The target is alpha-ribazole phosphatase from Dyadobacter, possibly just one domain of it.

Target sequence (residues written without a prefix): MEVYLIRHTTPLLSPGLIYGRTDVPLADTFQEECKAVLAGLPADFDIVYSSPATRCVALAELITDNYMIEHRLQEFDFGEWEGKTWDTVDQAQLHIWMDDFVNVTVPGGESMKLMFARLQEFWAEVRELSHKRVIIVSHAGVIRQILAMIRHIPLNQIFDIQVNYGQTIVELVTESDCD

Starting antibody Fv (heavy chain H:, light chain L:, each numbered sequentially): VH: QVQLVQSGAEVKKPGSSVKVSCKASGYFFLLFDIHWVRQAPGQGLEWIGYIDLIMDAQEYNQKFKDKATITADESTNTAYMELSSLRSEDTAVYYCARFTIKSSYWGQGTLVTVSS VL: DIQMTQSPSTLSASVGDRVTITCSASSSVSGLHWYQQKPGKAPKLLIYTSSKLASGVPARFSGSGSGTEFTLTISSLQPDDFATYYCHQFFNPPLTFGQGTKVEVK

Computed backbone of the complex, before any changes:
């Protein structure tokens, strides 16, 4: 099974803004970035999944009229930190999270471990399909964790995986690539 | 204490490249984006671009998108900017900076001189 | 791209003068930062988010404005205030600076 992991295009926001579940607008480069993404896709594919985020749906609509919304593909939930910056969140809570971001839950949000669990459920379902080519339109955090499953990378190293705006990462997934 | 320490001055010939480093200390390097700003002699400040490791973002001023490449290495807490195809008008002081809404932290600047 | 235009480009003033520098944005911005720079040194943040004083900045500095028009005011110019001043929008990439205003001895 060929899996095409696509990150949404560049958003329009100030640097350092914390966002995940918050819906954010897209930069004026959207049409140009989408042309590049579409040029790299295969002519045939069996299914397209998209995060419900507007920034992902906008791209998925250009790929096909028949994409599936998958809520488990939503970005990390930063909870009470959404819309703040790293210098404006509670610094004591930030230190606790930075010491163990895999297990520590952001206030009102999730932990990386909880996010991994919802993505494992989705990924297990996708792997049971007999599809040849699967397209997933989502976010950097989601794609990092799916790549960590495929490549057997521990979650405490998740930020070592680079996923650029509008990037497509292609993985060949076999039955031996079990979590 | 937040500190950004840049690599030393460089003298380069036209057509070559240069890689300026910016070593960060005193904060969680992973959390904060690093920006690059240049100042040509006697001129104002120009924003080049930034890198954000958590959100895995890079954005460039359109003027510099084919000139500058910004990278970072979390294992050494160091950001880099490479300038390619150097010309005399690229002669400037190059700053790395950590910008926040309430504060800014700047490296000491790196003079890049392009001359034959 | 949001262009930031400062006025004046150069300003001659004496110690004790009230100094006013303006910055116009080509489209609305959420807020504006003001920097001071002295020769051979990195810029120093004076005002953040249009009107708030940065830590350690003297009360003679003030900022005002919203939307597209912003002002930096020095109520009584001191010898340490002869420098170049930049406005900077930090909210919409590219994060553009004004061209600078040099405040020099009259």

Every structure and binding outcome here is a computed prediction, not a measurement.

Q: In round 1, should H:L30R go into the design?

A: No; it is predicted to undermine binding severely. In CDR-H1, H:L30 rests against M98 and F159, while the arginine variant has no reliable placement on the target. A charged side chain probably suits this greasy patch poorly.

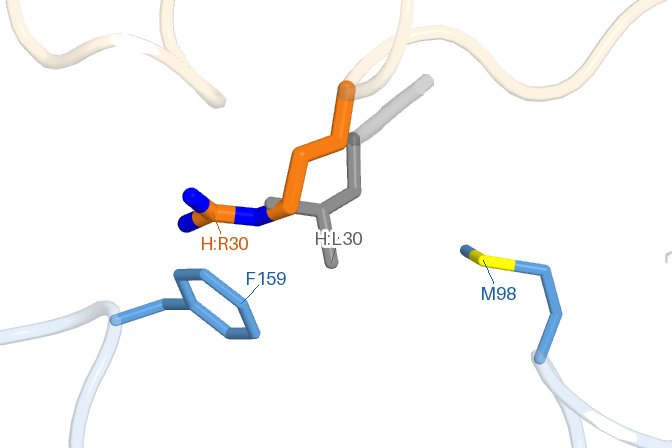
H:L30R beside M98 and F159, with the old side chain gray, the new one orange and target residues blue. These views use one predicted model apiece and draw its polar contacts as dashes; the text follows the consensus of the predictions, so the two can differ.

Q: Does round 2's H:L31Y+L:P93Y damage binding?

A: It does; predicted binding suffers badly. H:L31 nestles among W86, L94 and M98 and hydrogen-bonds to W86 through its backbone, while L:P93 in CDR-L3 touches P15. The variant cannot be placed confidently. Either tyrosine could be too bulky, and the pair cannot tell us which.

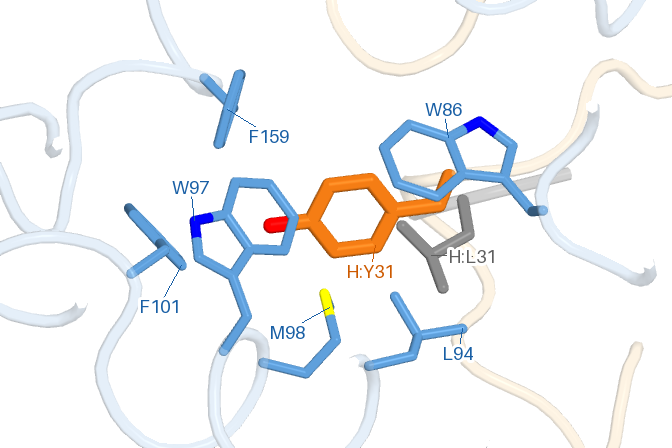
H:L31Y overlaid on the parent's pose, near W86, L94 and M98.

Q: How does H:L31Y+H:D56G affect complex formation in round 3?

A: Complex formation is predicted to be strongly disfavored. Besides altering the leucine against W86, this removes the CDR-H2 aspartate that forms a salt bridge with R144 and hydrogen-bonds to V163's backbone. No dependable pose emerges, and either substitution could be responsible.

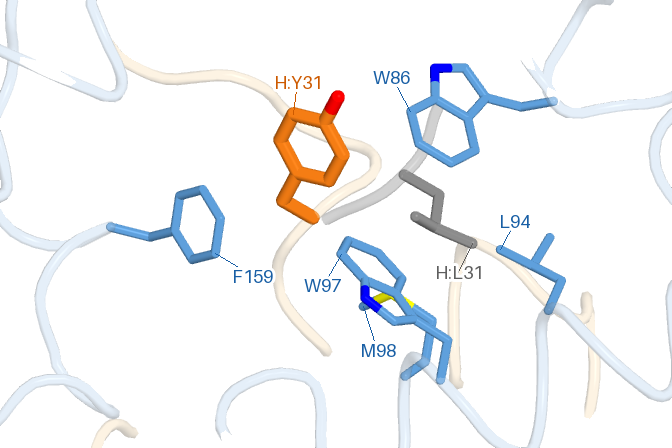
H:L31Y with W86, L94, W97 and M98.

Q: Is H:L31R worth keeping in round 4?

A: No; modelled binding is far worse. Leucine's fit against W86, L94 and M98 gives way to an uncertain pose. Arginine is longer and charged, both plausible liabilities in a hydrophobic pocket.

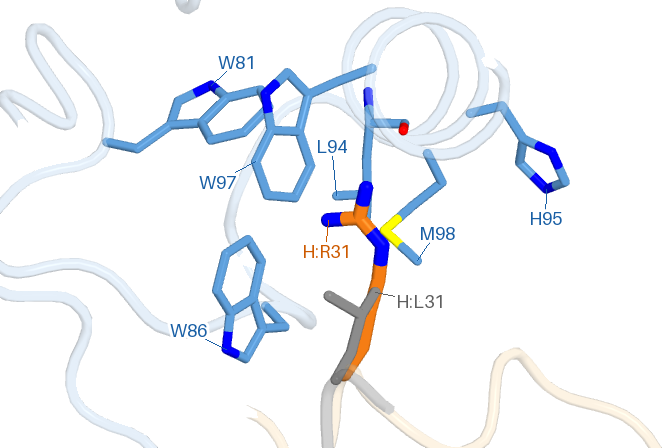
H:L31R overlaid on the parent's pose, near W86, L94 and M98.

Q: In round 5, does H:D33K harm binding?

A: It does; expected binding falls sharply. H:D33 in CDR-H1 lies against P15, and the lysine variant finds no convincing pose. A longer side chain may crowd this target loop, though the lone contact does not settle the cause.

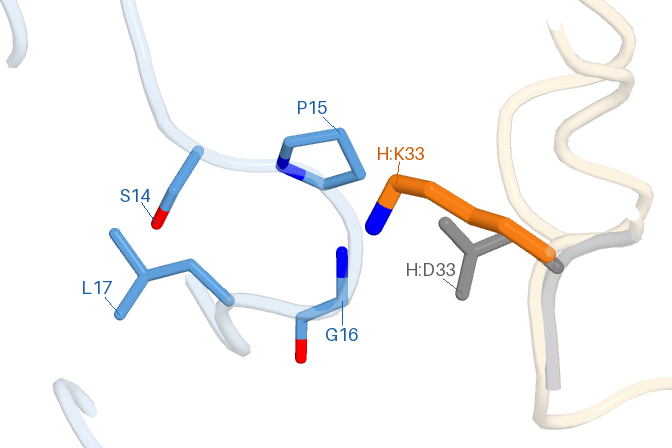
H:D33K overlaid on the parent's pose, beside S14, P15 and G16.

Q: What does round 6's H:L31F do to complex formation?

A: The complex is predicted to be much less favorable. Phenylalanine keeps the position hydrophobic, yet no trustworthy pose replaces leucine's contacts with W86, L94 and M98. Together with the arginine and tyrosine variants, this suggests a pocket with little room beyond leucine.

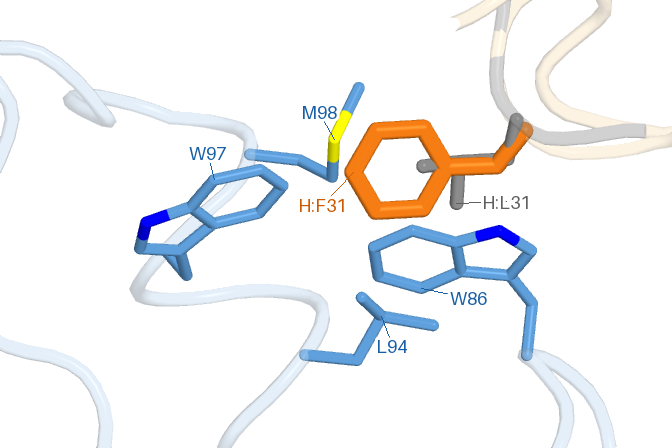
H:L31F overlaid on the parent's pose, among W86, L94, W97 and M98.

Q: Should round 7's H:I101R be carried forward?

A: Yes; it is predicted to boost binding greatly, and the variant becomes the parent. The CDR-H3 isoleucine touched T85, whereas arginine lies against T88 and hydrogen-bonds to D87 through its backbone. No salt bridge appears, so the benefit may come from how the loop settles rather than from charge.

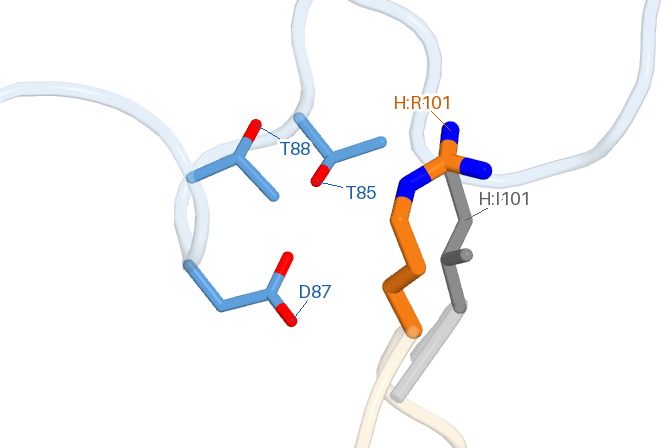
H:I101R with T85, D87 and T88.

Q: On this parent, does H:L30R impair binding in round 8?

A: It does; computed binding again suffers heavily. H:L30 still contacts M98 and F159, and arginine again leaves the pose unresolved. The improved CDR-H3 evidently cannot compensate.

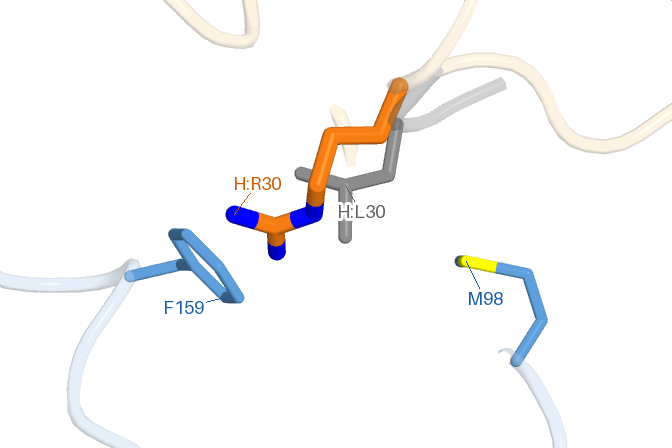
H:L30R next to M98 and F159.

Q: How does the complex respond to H:I54F in round 9?

A: Its formation is predicted to be favored, making this the new parent. In CDR-H2, isoleucine contacted W86, W97 and F159, with a backbone hydrogen bond to R144. Phenylalanine keeps all of these and reaches F78, probably filling the aromatic pocket more completely. Elsewhere, H:F28 gains contact with L94 and H:T100 a hydrogen bond to D87, while H:M55 leaves I18 and H:R101 leaves T88.

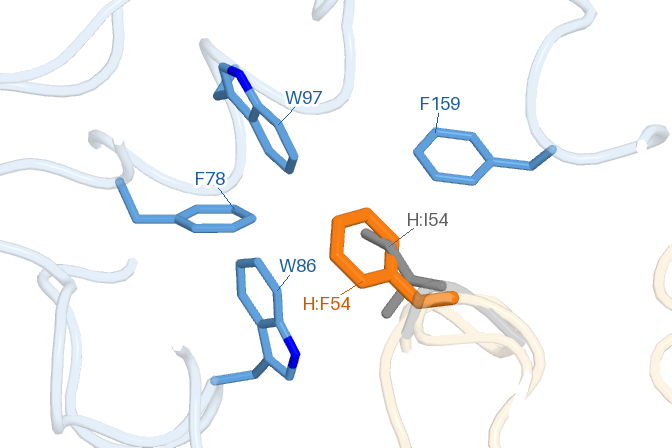
H:I54F among F78, W86, W97 and F159.

Q: In round 10, should H:M55Q be adopted?

A: No; it is predicted to weaken binding. Glutamine preserves methionine's backbone hydrogen bond to R7 and its contact with Y19, and adds another bond to R7. However, L:F91 loses its backbone bond to S14, and L:N92 loses contact with L12. The extra polar bond apparently does not repay those losses.

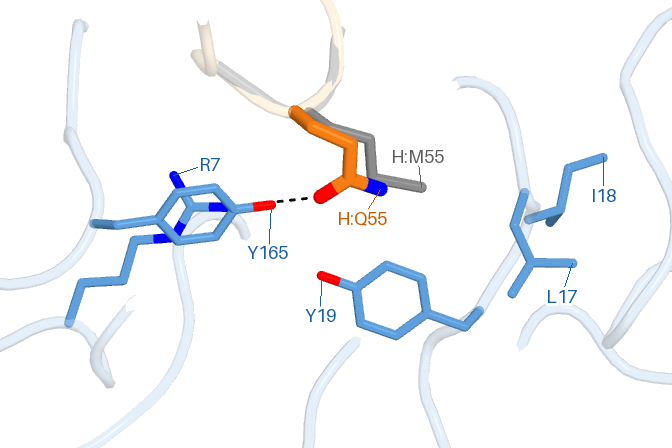
H:M55Q near R7, I18 and Y19.

Q: Is round 11's H:D56R detrimental to binding?

A: It is; modelled binding drops steeply. Aspartate paired with R144 and hydrogen-bonded to R7 and V163, but arginine retains only the contact with Q162. The bond from H:L53 to R144 and the contact between H:F28 and L94 also disappear. A large positive side chain is probably unwelcome beside two target arginines.

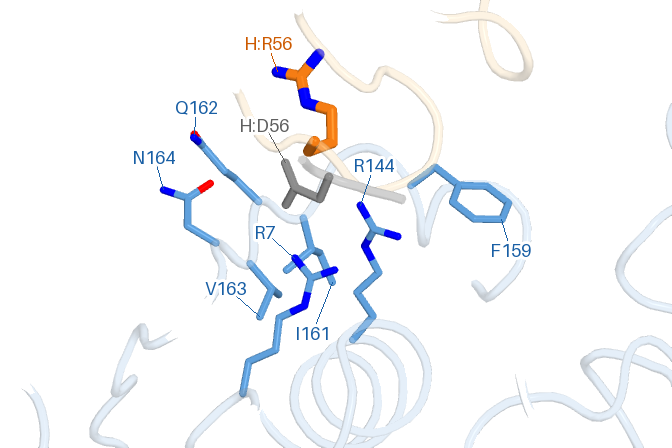
H:D56R with R7, R144, Q162 and V163.

Q: What follows for complex formation from H:D56S+H:T100D in round 12?

A: It is predicted to be favored, and both substitutions enter the parent. Serine gives up the R144 salt bridge but keeps the bonds to R7 and V163 and adds one to Q162. H:D100 trades threonine's hydrogen bond to D87 for a close approach of like charges, normally a cost. Meanwhile, H:L53's backbone bonds to Q162, H:R101 regains T88 and L:F90 meets P15. Neither substitution can be credited alone, but the salt bridge appears dispensable.

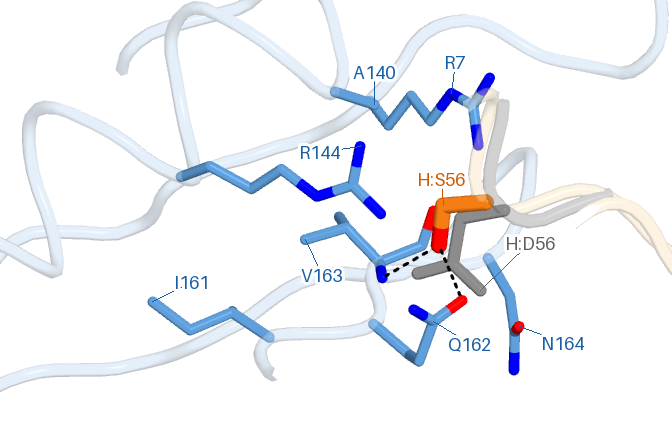
H:D56S with R7, R144, Q162 and V163.

Q: Does L:P93A belong in the design in round 13?

A: It is optional; predicted binding is about the same, and the parent stays. Proline touched P15, whereas alanine makes no lasting contact, and H:M55 picks up Y19. This proline seems to contribute little.

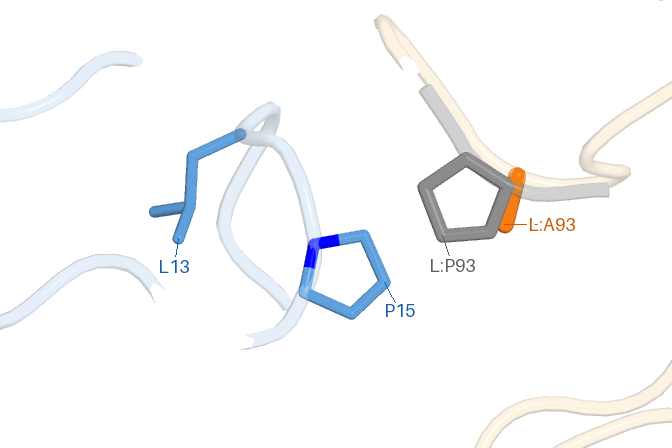
L:P93A near L13 and P15.

Q: In round 14, does H:L30D+H:D33F compromise binding?

A: It does; expected binding is far poorer. H:D30 loses leucine's contact with F159, while H:F33 presses on P15 and G16, which aspartate only grazed. The pose shifts, separating H:H35 from P15 and breaking the bonds from H:L53 to Q162 and L:F91 to S14. Both charge at H:30 and bulk at H:33 are plausible causes.

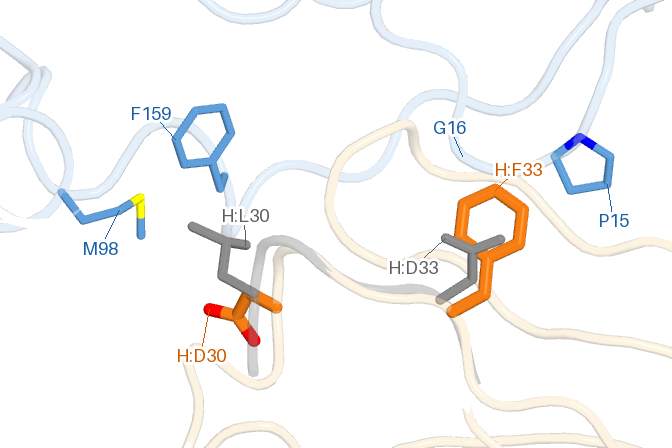
H:L30D+H:D33F with P15, G16, M98 and F159.

Q: What effect does round 15's H:R101L+L:N92W have on complex formation?

A: It is predicted to be essentially unaffected, so the parent stays. Leucine keeps arginine's backbone bond to D87 and its contact with T88, again suggesting that charge is not the key. Tryptophan extends asparagine's L12 contact to L13. H:D33 also meets P15 and L:F91 gains a bond to S14, without net benefit, though the two substitutions could offset each other.

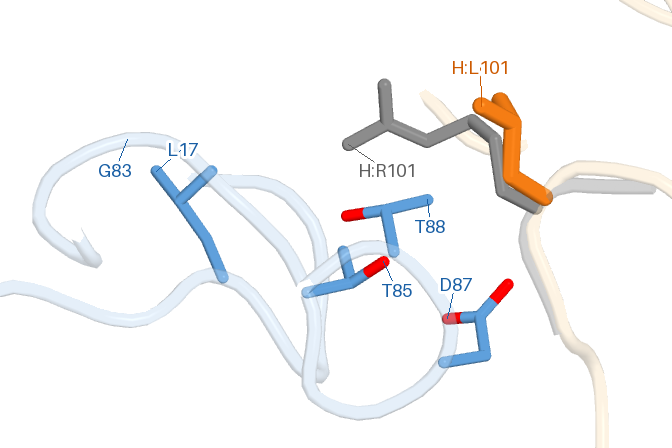
H:R101L near T85, D87 and T88.

Q: Which design is best overall?

A: The design from round 12, carrying H:I54F+H:D56S+H:T100D+H:I101R, has a confidently modelled interface and is predicted to bind far better than the start.

Final sequence: VH: QVQLVQSGAEVKKPGSSVKVSCKASGYFFLLFDIHWVRQAPGQGLEWIGYIDLFMSAQEYNQKFKDKATITADESTNTAYMELSSLRSEDTAVYYCARFDRKSSYWGQGTLVTVSS VL: DIQMTQSPSTLSASVGDRVTITCSASSSVSGLHWYQQKPGKAPKLLIYTSSKLASGVPARFSGSGSGTEFTLTISSLQPDDFATYYCHQFFNPPLTFGQGTKVEVK

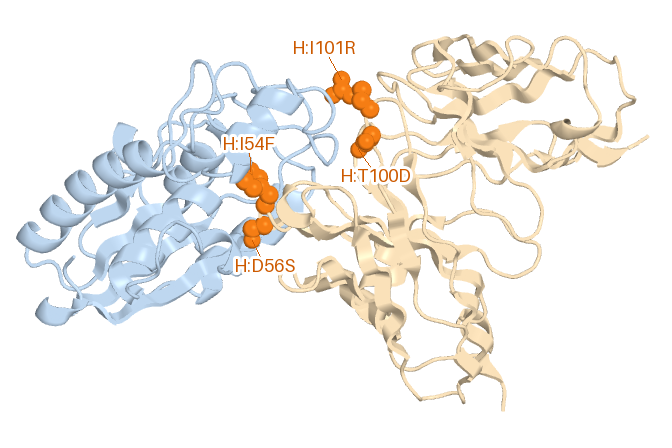
The final complex, with the target pale blue, the binder pale orange and side chains that differ from the start as orange spheres.

Q: What does this target want from a binder?

A: The predictions favor hydrophobic CDR-H1 side chains over L94, M98 and F159, especially leucine at H:30 and H:31. In CDR-H2, they favor phenylalanine at H:54 among F78, W86, W97 and F159, methionine over glutamine at H:55, and a small hydrogen-bonding residue at H:56 facing Q162 and V163. Serine there is supported only together with H:D100.

H:101 does well with its backbone bonded to D87, as seen with arginine and, alongside L:W92, leucine. Designs that lose the backbone bond between L:F91 and S14 fare worse, whereas L:93 tolerates alanine.

The predictions argue against charge at H:30, larger side chains at H:31 or H:33, and arginine at H:56. Added contacts alone do not ensure better predicted binding, particularly when others are lost elsewhere.